The target was a cupin domain-containing protein from Phenylobacterium sp., possibly a single domain of the full protein.

Target sequence: MPAELTGDIDPTTAWPDNRFAPTANGTSCFVIEVPPDAPYTPPFMHSTETLDYLVVLRGEIYCVLEDGEVLLKTGDICVQRGARHAWSNRTSAPCLLFAVMIDGVSG

Starting nanobody, numbered sequentially along the chain: QVQLVESGGGSVQAGGSLRLSCAASGSVYRLYTMAWFRQAPGKGREGVAVIGFNKYYADAVKGRFTISQDNAKNTLYLQMNSLKPEDTAMYYCAASRILLIPNGEVTEGQLSYWGQGTQVTVSS

In silico complex, binder last:
């Protein structure tokens, strides 16, 4: 879906109901900080109705899926298509991710 | 430039309630994380509640405090119920342009913008 190039909406001045999700038919991008996992804390499984492109800027992170997990290292790119997942940082330092979220339709 | 202005502080008897407000303005970037911190006399500044990817509360306030927001007014709230003398502190609104996924205690180094604070005093 082509991005709206002529809009005059500044996404940085409005507070959406969800602080990070794109507007309808829109995109958003931001940096995510995932701190080290707290002891005895189960992974926070979640999903969004978006196509997400993520790159690890610093550190490493596990993407935990319902049927497995994948370790992502600095520079690795992850594409999420609305799947249920969690982020698990098993190191002692914060992990930073750059994310682009593209509004999707689940039908 | 980002401005965070707290209000709603005051004095209350133990068991009472207060609602703090934080009006945010002046940001050219979306504030992806907002949080409440507090500092009691002679202590360091500690995280109380944060709203980022998800909400997180310090153990000392779980079940008593609620963080929320009013998007139409660009305002962050902290509803404080069942207040205790131990809750006496200066309360600060804080924010970041980075989306935090809080997995434990939130530290002040994770936030970039700070208000001047509002005093909450809870008497026995």
């Amino acid at each position: 879906m082509p991005a709206e190039l002529t809009g005059d909406i500044d996404p940085t001045t409005a507070w959406p109901d969800n602080r990070f999700a794109p507007t309808a038919n829109g995109t958003s991008c931001f940096v995510i900080e995932v701190p080290p996992d707290a002891p005895y804390t189960p992974p926070f499984m979640h999903s969004t109705e978006t196509l997400d492109y993520l790159v690890v800027l610093r550190g490493e992170i596990y993407c935990v899926l319902e049927d497995g997990e994948v370790l992502l290292k600095t520079g690795d790119i992850c594409v999420q298509r609305g799947a249920r997942h969690a982020w698990s940082n098993r190191t002692s330092a914060p992990c930073l991710l750059f994310a682009v979220m593209i509004d999707g339709v689940s039908g | 430039q980002v401005q965070l202005v707290e209000s709603g502080g005051g004095s209350v008897q133990a068991g009472g309630s207060l609602r703090l407000s934080c009006a945010a303005s002046g940001s050219v970037y979306r504030l992806y994380t907002m949080a409440w911190f507090r500092q009691a006399p002679g202590k360091g500044r500690e995280g109380v509640a944060v709203i980022g990817f998800n909400k997180y509360y310090a153990d000392a306030v779980k079940g008593r405090f609620t963080i929320s927001q009013d998007n139409a007014k660009n305002t962050l709230y902290l509803q404080m119920n069942s207040l205790k003398p131990e809750d006496t502190a200066m309360y600060y609104c804080a924010a970041s342009r980075i989306l935090l996924i809080p997995n434990g205690e939130v530290t002040e180094g994770q936030l970039s913008y700070w208000g001047q604070g509002t005093q909450v005093t809870v008497s026995s």

All structures and binding changes described here came from a computational model assessing predicted interfaces, and none was measured.

The first variant combined S27R and L31R in CDR1 of the nanobody with L100N in CDR3, and by the model it was far less likely to bind than the starting design. S27 had only grazed target T12, the backbone of L31 had hydrogen-bonded to target R19, and L100 had rested against target E33. An arginine so near R19 might have been repelled, but the variant could not be placed reliably, and no single change could be blamed. The starting design remained the baseline.

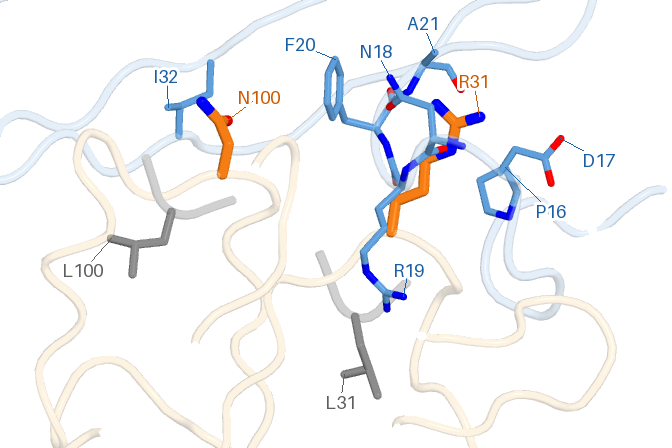
L100N and L31R laid onto the earlier pose near target R19, F20 and I32, with old side chains gray, new ones orange and target residues blue. Dashes in these pictures mark polar contacts in a single prediction; the discussion ignores those that don't recur across predictions.

L31F alone improved the modelled interface and was carried forward. The phenylalanine kept the backbone hydrogen bond to target R19 and made no new contact of its own. Nanobody R30 gained packing against target W15, while framework Q69 lost it. The larger ring may have altered how CDR1 sat, although the contacts did not clearly explain the gain.

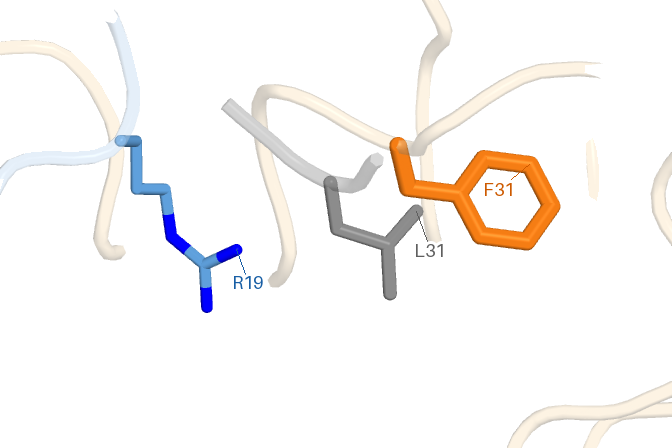
L31F beside target R19.

With I51F in CDR2 and N103Y in CDR3, the modelled interface deteriorated, and both changes were dropped. F51 packed against target R19, which the isoleucine had scarcely reached, but nanobody Y32 lost its own packing there. Y103 lay against target P35 and A38 and gave up the asparagine's hydrogen bond to the P36 backbone. The added aromatic contacts evidently did not compensate for what was lost.

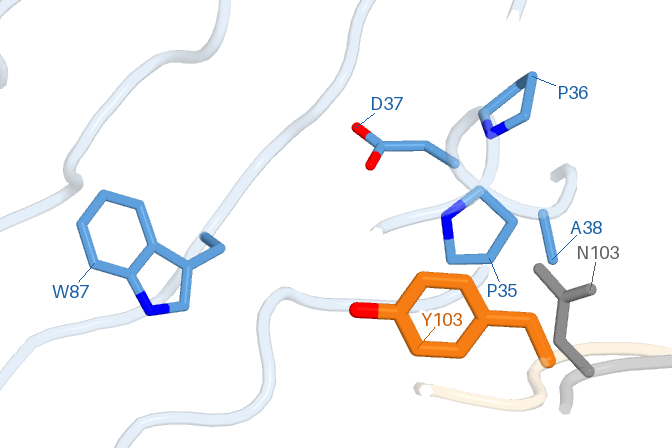
N103Y near target P35, P36 and A38.

Pairing L99V with N103S left the nanobody much less likely to bind, by the model, and the baseline stood. L99 had packed against target F20, F30 and I32 while its backbone paired with V31 and E33, as adjacent strands do in a sheet. N103 had contacted target P35 and P36. Both replacements were shorter and may have fallen short of these partners, but no dependable pose emerged to test that idea.

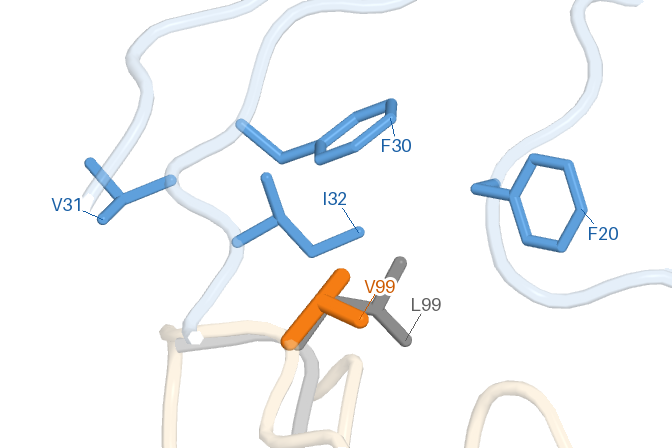
L99V laid onto the earlier pose, with target F20, F30, V31 and I32.

A variant carrying S27W, F31Y and I51Y showed a severe deterioration of the modelled interface and was discarded. In the baseline, S27 had no consistent target contact, F31 bonded to target R19 through its backbone, and I51 just brushed the same arginine. Three enlarged side chains could have crowded CDR1 and CDR2, though this remained conjecture because the model found no convincing placement.

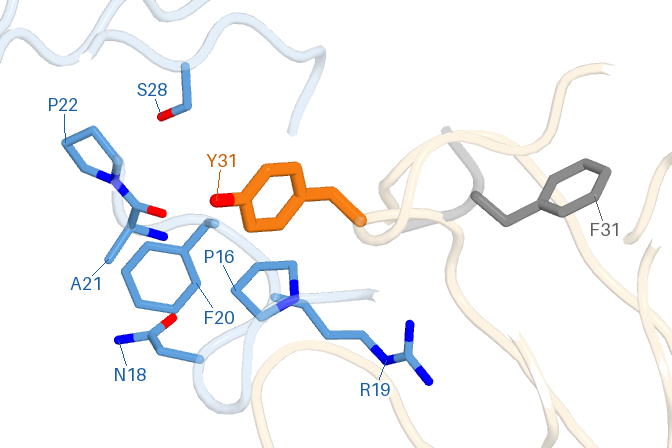
F31Y laid onto the earlier pose, near target R19, F20 and A21.

L99A, tested alone, made binding less likely according to the model and was not kept. Alanine retained the backbone pairing with target V31 and E33 and still touched F20, F30 and I32, but the nanobody shifted. Its R30 bonded to the backbone of target A21, and its I51 and G52 engaged target R19, while Y32 lost its packing on that arginine. A methyl group probably filled the hydrophobic patch less well than leucine, even with the same neighbours.

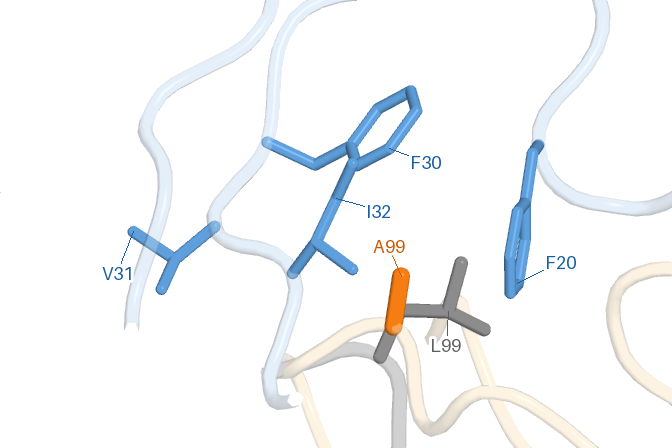
L99A against target F20, F30, V31 and I32.

The modelled interface deteriorated sharply under L99I and I101Q, leaving the baseline unchanged. Like L99, nanobody I101 had combined two roles, packing against target I32 and V34 and pairing its backbone with E33. Isoleucine at 99 moved a branch closer to the backbone, and glutamine at 101 brought a polar amide to a hydrophobic surface. Either could have disturbed the strand, and the lack of a reliable pose left the question open.

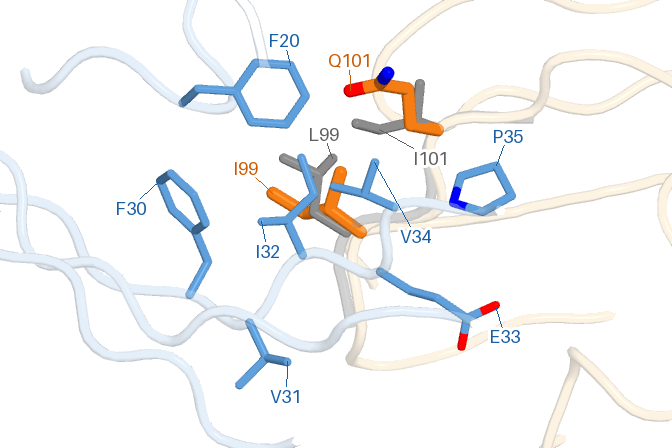
L99I and I101Q with target F20, F30, I32, E33 and V34.

F53T in CDR2, together with I101H, gave a variant that the model judged less likely to bind, so it was set aside. F53 had packed against target F20 and F44, whereas threonine only skimmed F20 and I32. H101 kept the backbone bond to target E33 and the contact with V34, but no longer packed on I32. The pose also moved. Thinner hydrophobic packing at both sites was a plausible cause.

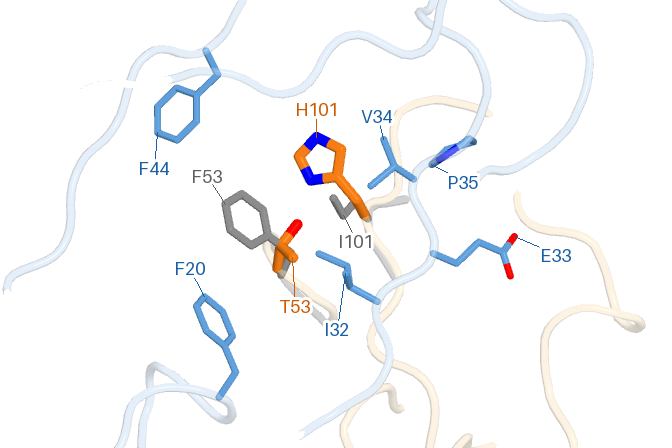
I101H and F53T near target F20, I32, V34 and F44.

Three consecutive CDR3 changes, I98L, L99A and L100G, greatly worsened the modelled interface and were rejected. The original residues had together covered target F20 and the stretch from F30 to E33, and the variant had no trustworthy pose. L99A alone had cost less, which suggested that reshaping position 98 or introducing a flexible glycine at 100 added to the damage.

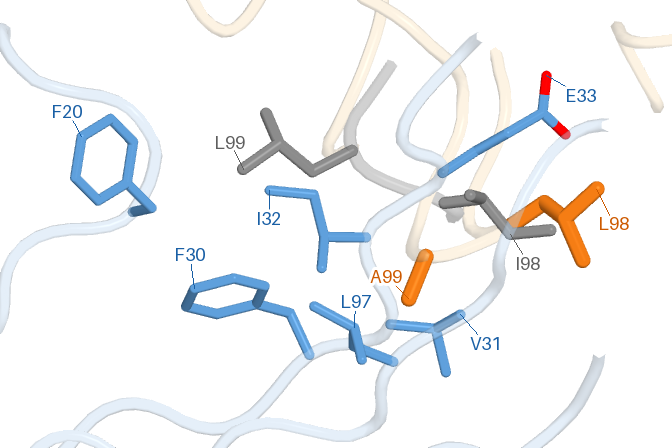
L99A and I98L laid onto the earlier pose, with target F20, F30, V31, I32 and E33.

Y29H in CDR1 and N54H in CDR2 made the nanobody more likely to bind, by the model, and both entered the baseline. Position 29 had no steady contact before or after. H54, unlike the asparagine, packed against target F44, offering a ring to an aromatic surface. Elsewhere, nanobody L100 gained packing on target P35 and N103 bonded to its backbone, while the contacts of R30 with target W15 and of Q110 with target E33 disappeared. H54 was the more obvious contributor, but the two changes were not separated.

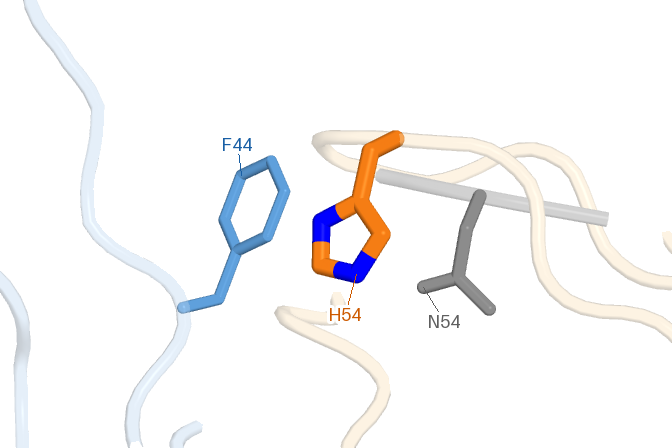
N54H beside target F44.

I98T with Q110S, both in CDR3, left the modelled interface essentially unchanged, and neither was adopted at this point. T98 kept packing on target V31 but lost I32 and E33. S110 hydrogen-bonded to target E33, which the longer glutamine had hardly touched. Nanobody N103 also exchanged its contacts with target P35 and P36 for bonds to the backbones of A38 and W87. Gains and losses may have cancelled.

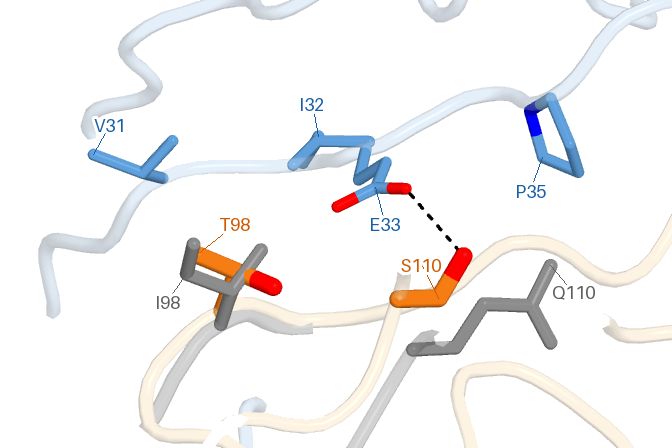
I98T and Q110S with target V31, I32, E33 and P35.

When Y32K in CDR1 was combined with I98T and E105Y in CDR3, the model found binding far less likely, and the baseline was retained. Nanobody Y32 had packed against target R19, F20 and F30, I98 had lain along V31 to E33, and E105 had made no lasting contact. Lysine removed a ring from an aromatic cluster and put a positive charge near R19. That was a reasonable suspect, but the variant yielded no reliable pose.

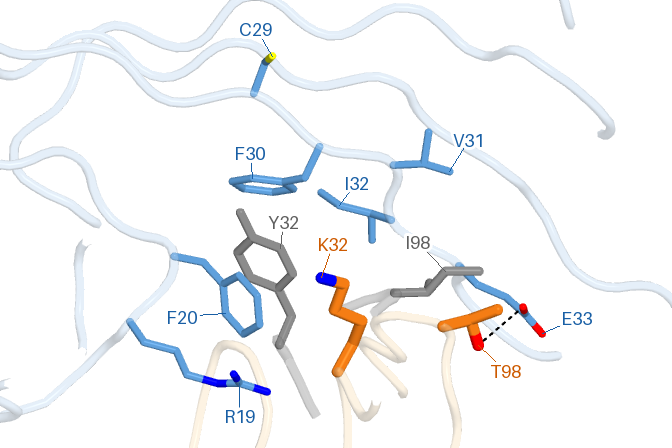
Y32K and I98T near target R19, F20, F30 and V31.

On its own, E105Y caused the modelled interface to deteriorate and was not carried forward. Neither glutamate nor tyrosine made a steady contact with the target, and the only difference noted was a regained hydrogen bond between nanobody Q110 and target E33. The contacts did not account for the decline.

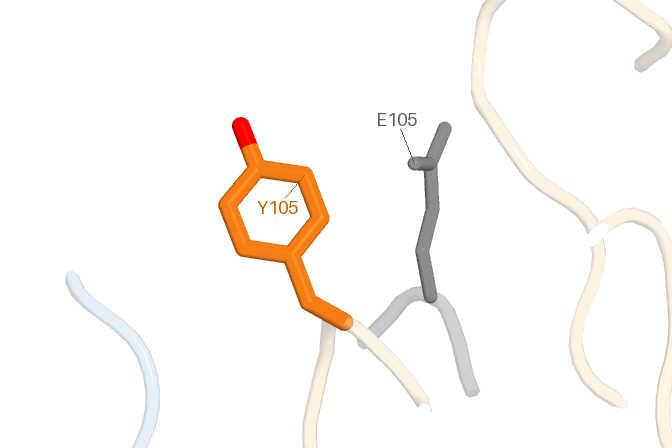
E105Y, with no target residue close enough to be drawn.

Y32K and I98T without E105Y were again much less likely to bind, by the model, and were rejected. K32 packed only on target F20, losing R19 and F30, while T98 touched and hydrogen-bonded to target E33. The pose shifted: nanobody F53 left target F44 and H46 for F30 and M101, and L99 lost its backbone pairing with target V31. Since I98T had been tolerated alongside Q110S, loss of the tyrosine was the likelier cause, although Y32K was never tested alone.

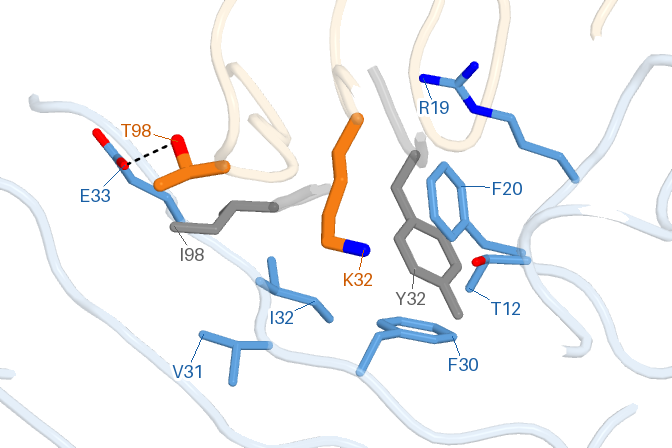
Y32K and I98T with target R19, F20, F30 and E33.

The CDR3 combination N103Q, E105Y and Q110S improved the modelled interface and became the baseline. N103 had bonded to the backbones of target P35 and P36. The longer Q103 packed on V34 and P35 and hydrogen-bonded to D37 and to the backbones of A38 and W87. Y105 now lay against target P35, P36 and A38 and bonded to the P36 backbone, a sensible arrangement because aromatic rings pack well on prolines. S110 bonded to target E33. As E105Y alone had been unfavourable and Q110S with I98T neutral, the benefit appeared to depend on context, perhaps because the accompanying changes brought the tyrosine within reach.

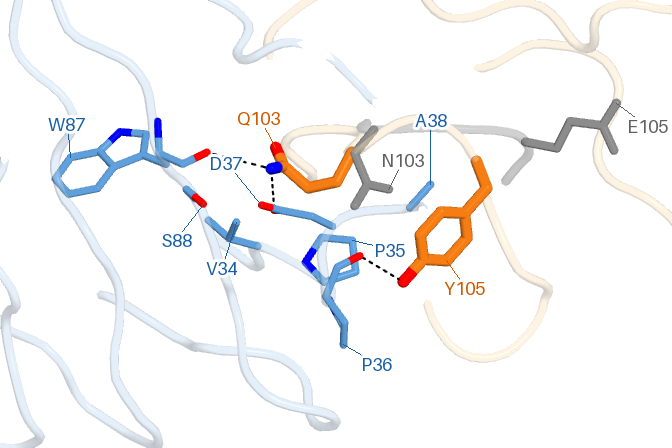
N103Q and E105Y along target V34 to A38, with W87.

I101L produced a large deterioration in the modelled interface and was not retained. Leucine preserved the backbone bond to target E33 but lost all of the isoleucine's packing against I32, V34 and W87. Framework Q69 also lost its bond to the backbone of target D17. Because these two side chains are isomers, the result suggested that the site depended on shape as well as hydrophobicity.

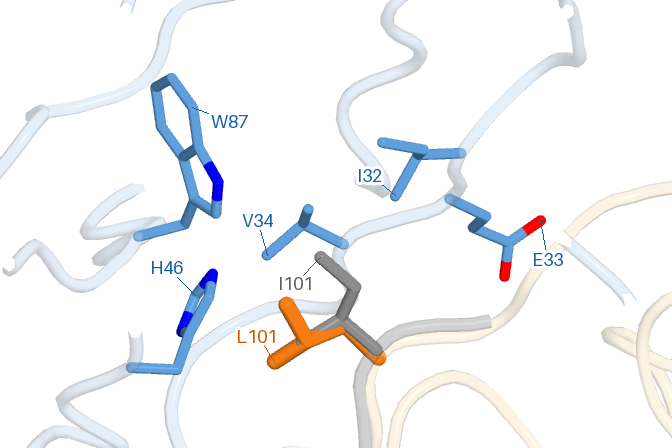
I101L near target I32, E33, V34 and W87.

The best design overall carried Y29H, L31F, N54H, N103Q, E105Y and Q110S. By the model it was far more likely to bind than the starting nanobody, and its interface was predicted with confidence.

Final sequence: QVQLVESGGGSVQAGGSLRLSCAASGSVHRFYTMAWFRQAPGKGREGVAVIGFHKYYADAVKGRFTISQDNAKNTLYLQMNSLKPEDTAMYYCAASRILLIPQGYVTEGSLSYWGQGTQVTVSS

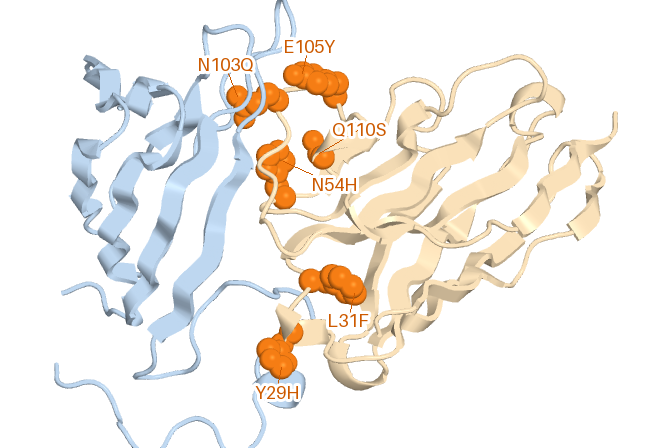
The whole final complex, with the target pale blue, the nanobody pale orange and side chains that differ from the start shown as orange spheres.

The predictions favoured a binder whose CDR3 paired with the target strand at V31 and E33, with leucine at 99 against target F20, F30 and I32 and isoleucine at 101 against I32, V34 and W87. Nanobody I98 and L100 flanked these contacts, with some apparent tolerance at 98. Rings suited the neighbouring aromatic surface: nanobody Y32 on target R19, F20 and F30, F53 on F20, F44 and H46, and H54 on F44. Phenylalanine was preferred to leucine at 31, and framework Q69 and N71 supplied hydrogen bonds to the target loop from W15 to R19. Nanobody Q103, Y105 and S110 were favoured as a set, providing an amide and a ring for the target's P35 to A38 loop and a small hydroxyl for E33. The predictions argued against shrinking L99, replacing I101 even with leucine, and introducing Y105 alone. Less certainly, since these changes came in combinations, they also disfavoured removing the ring at 32 or 53 and adding bulk at 27 or 51.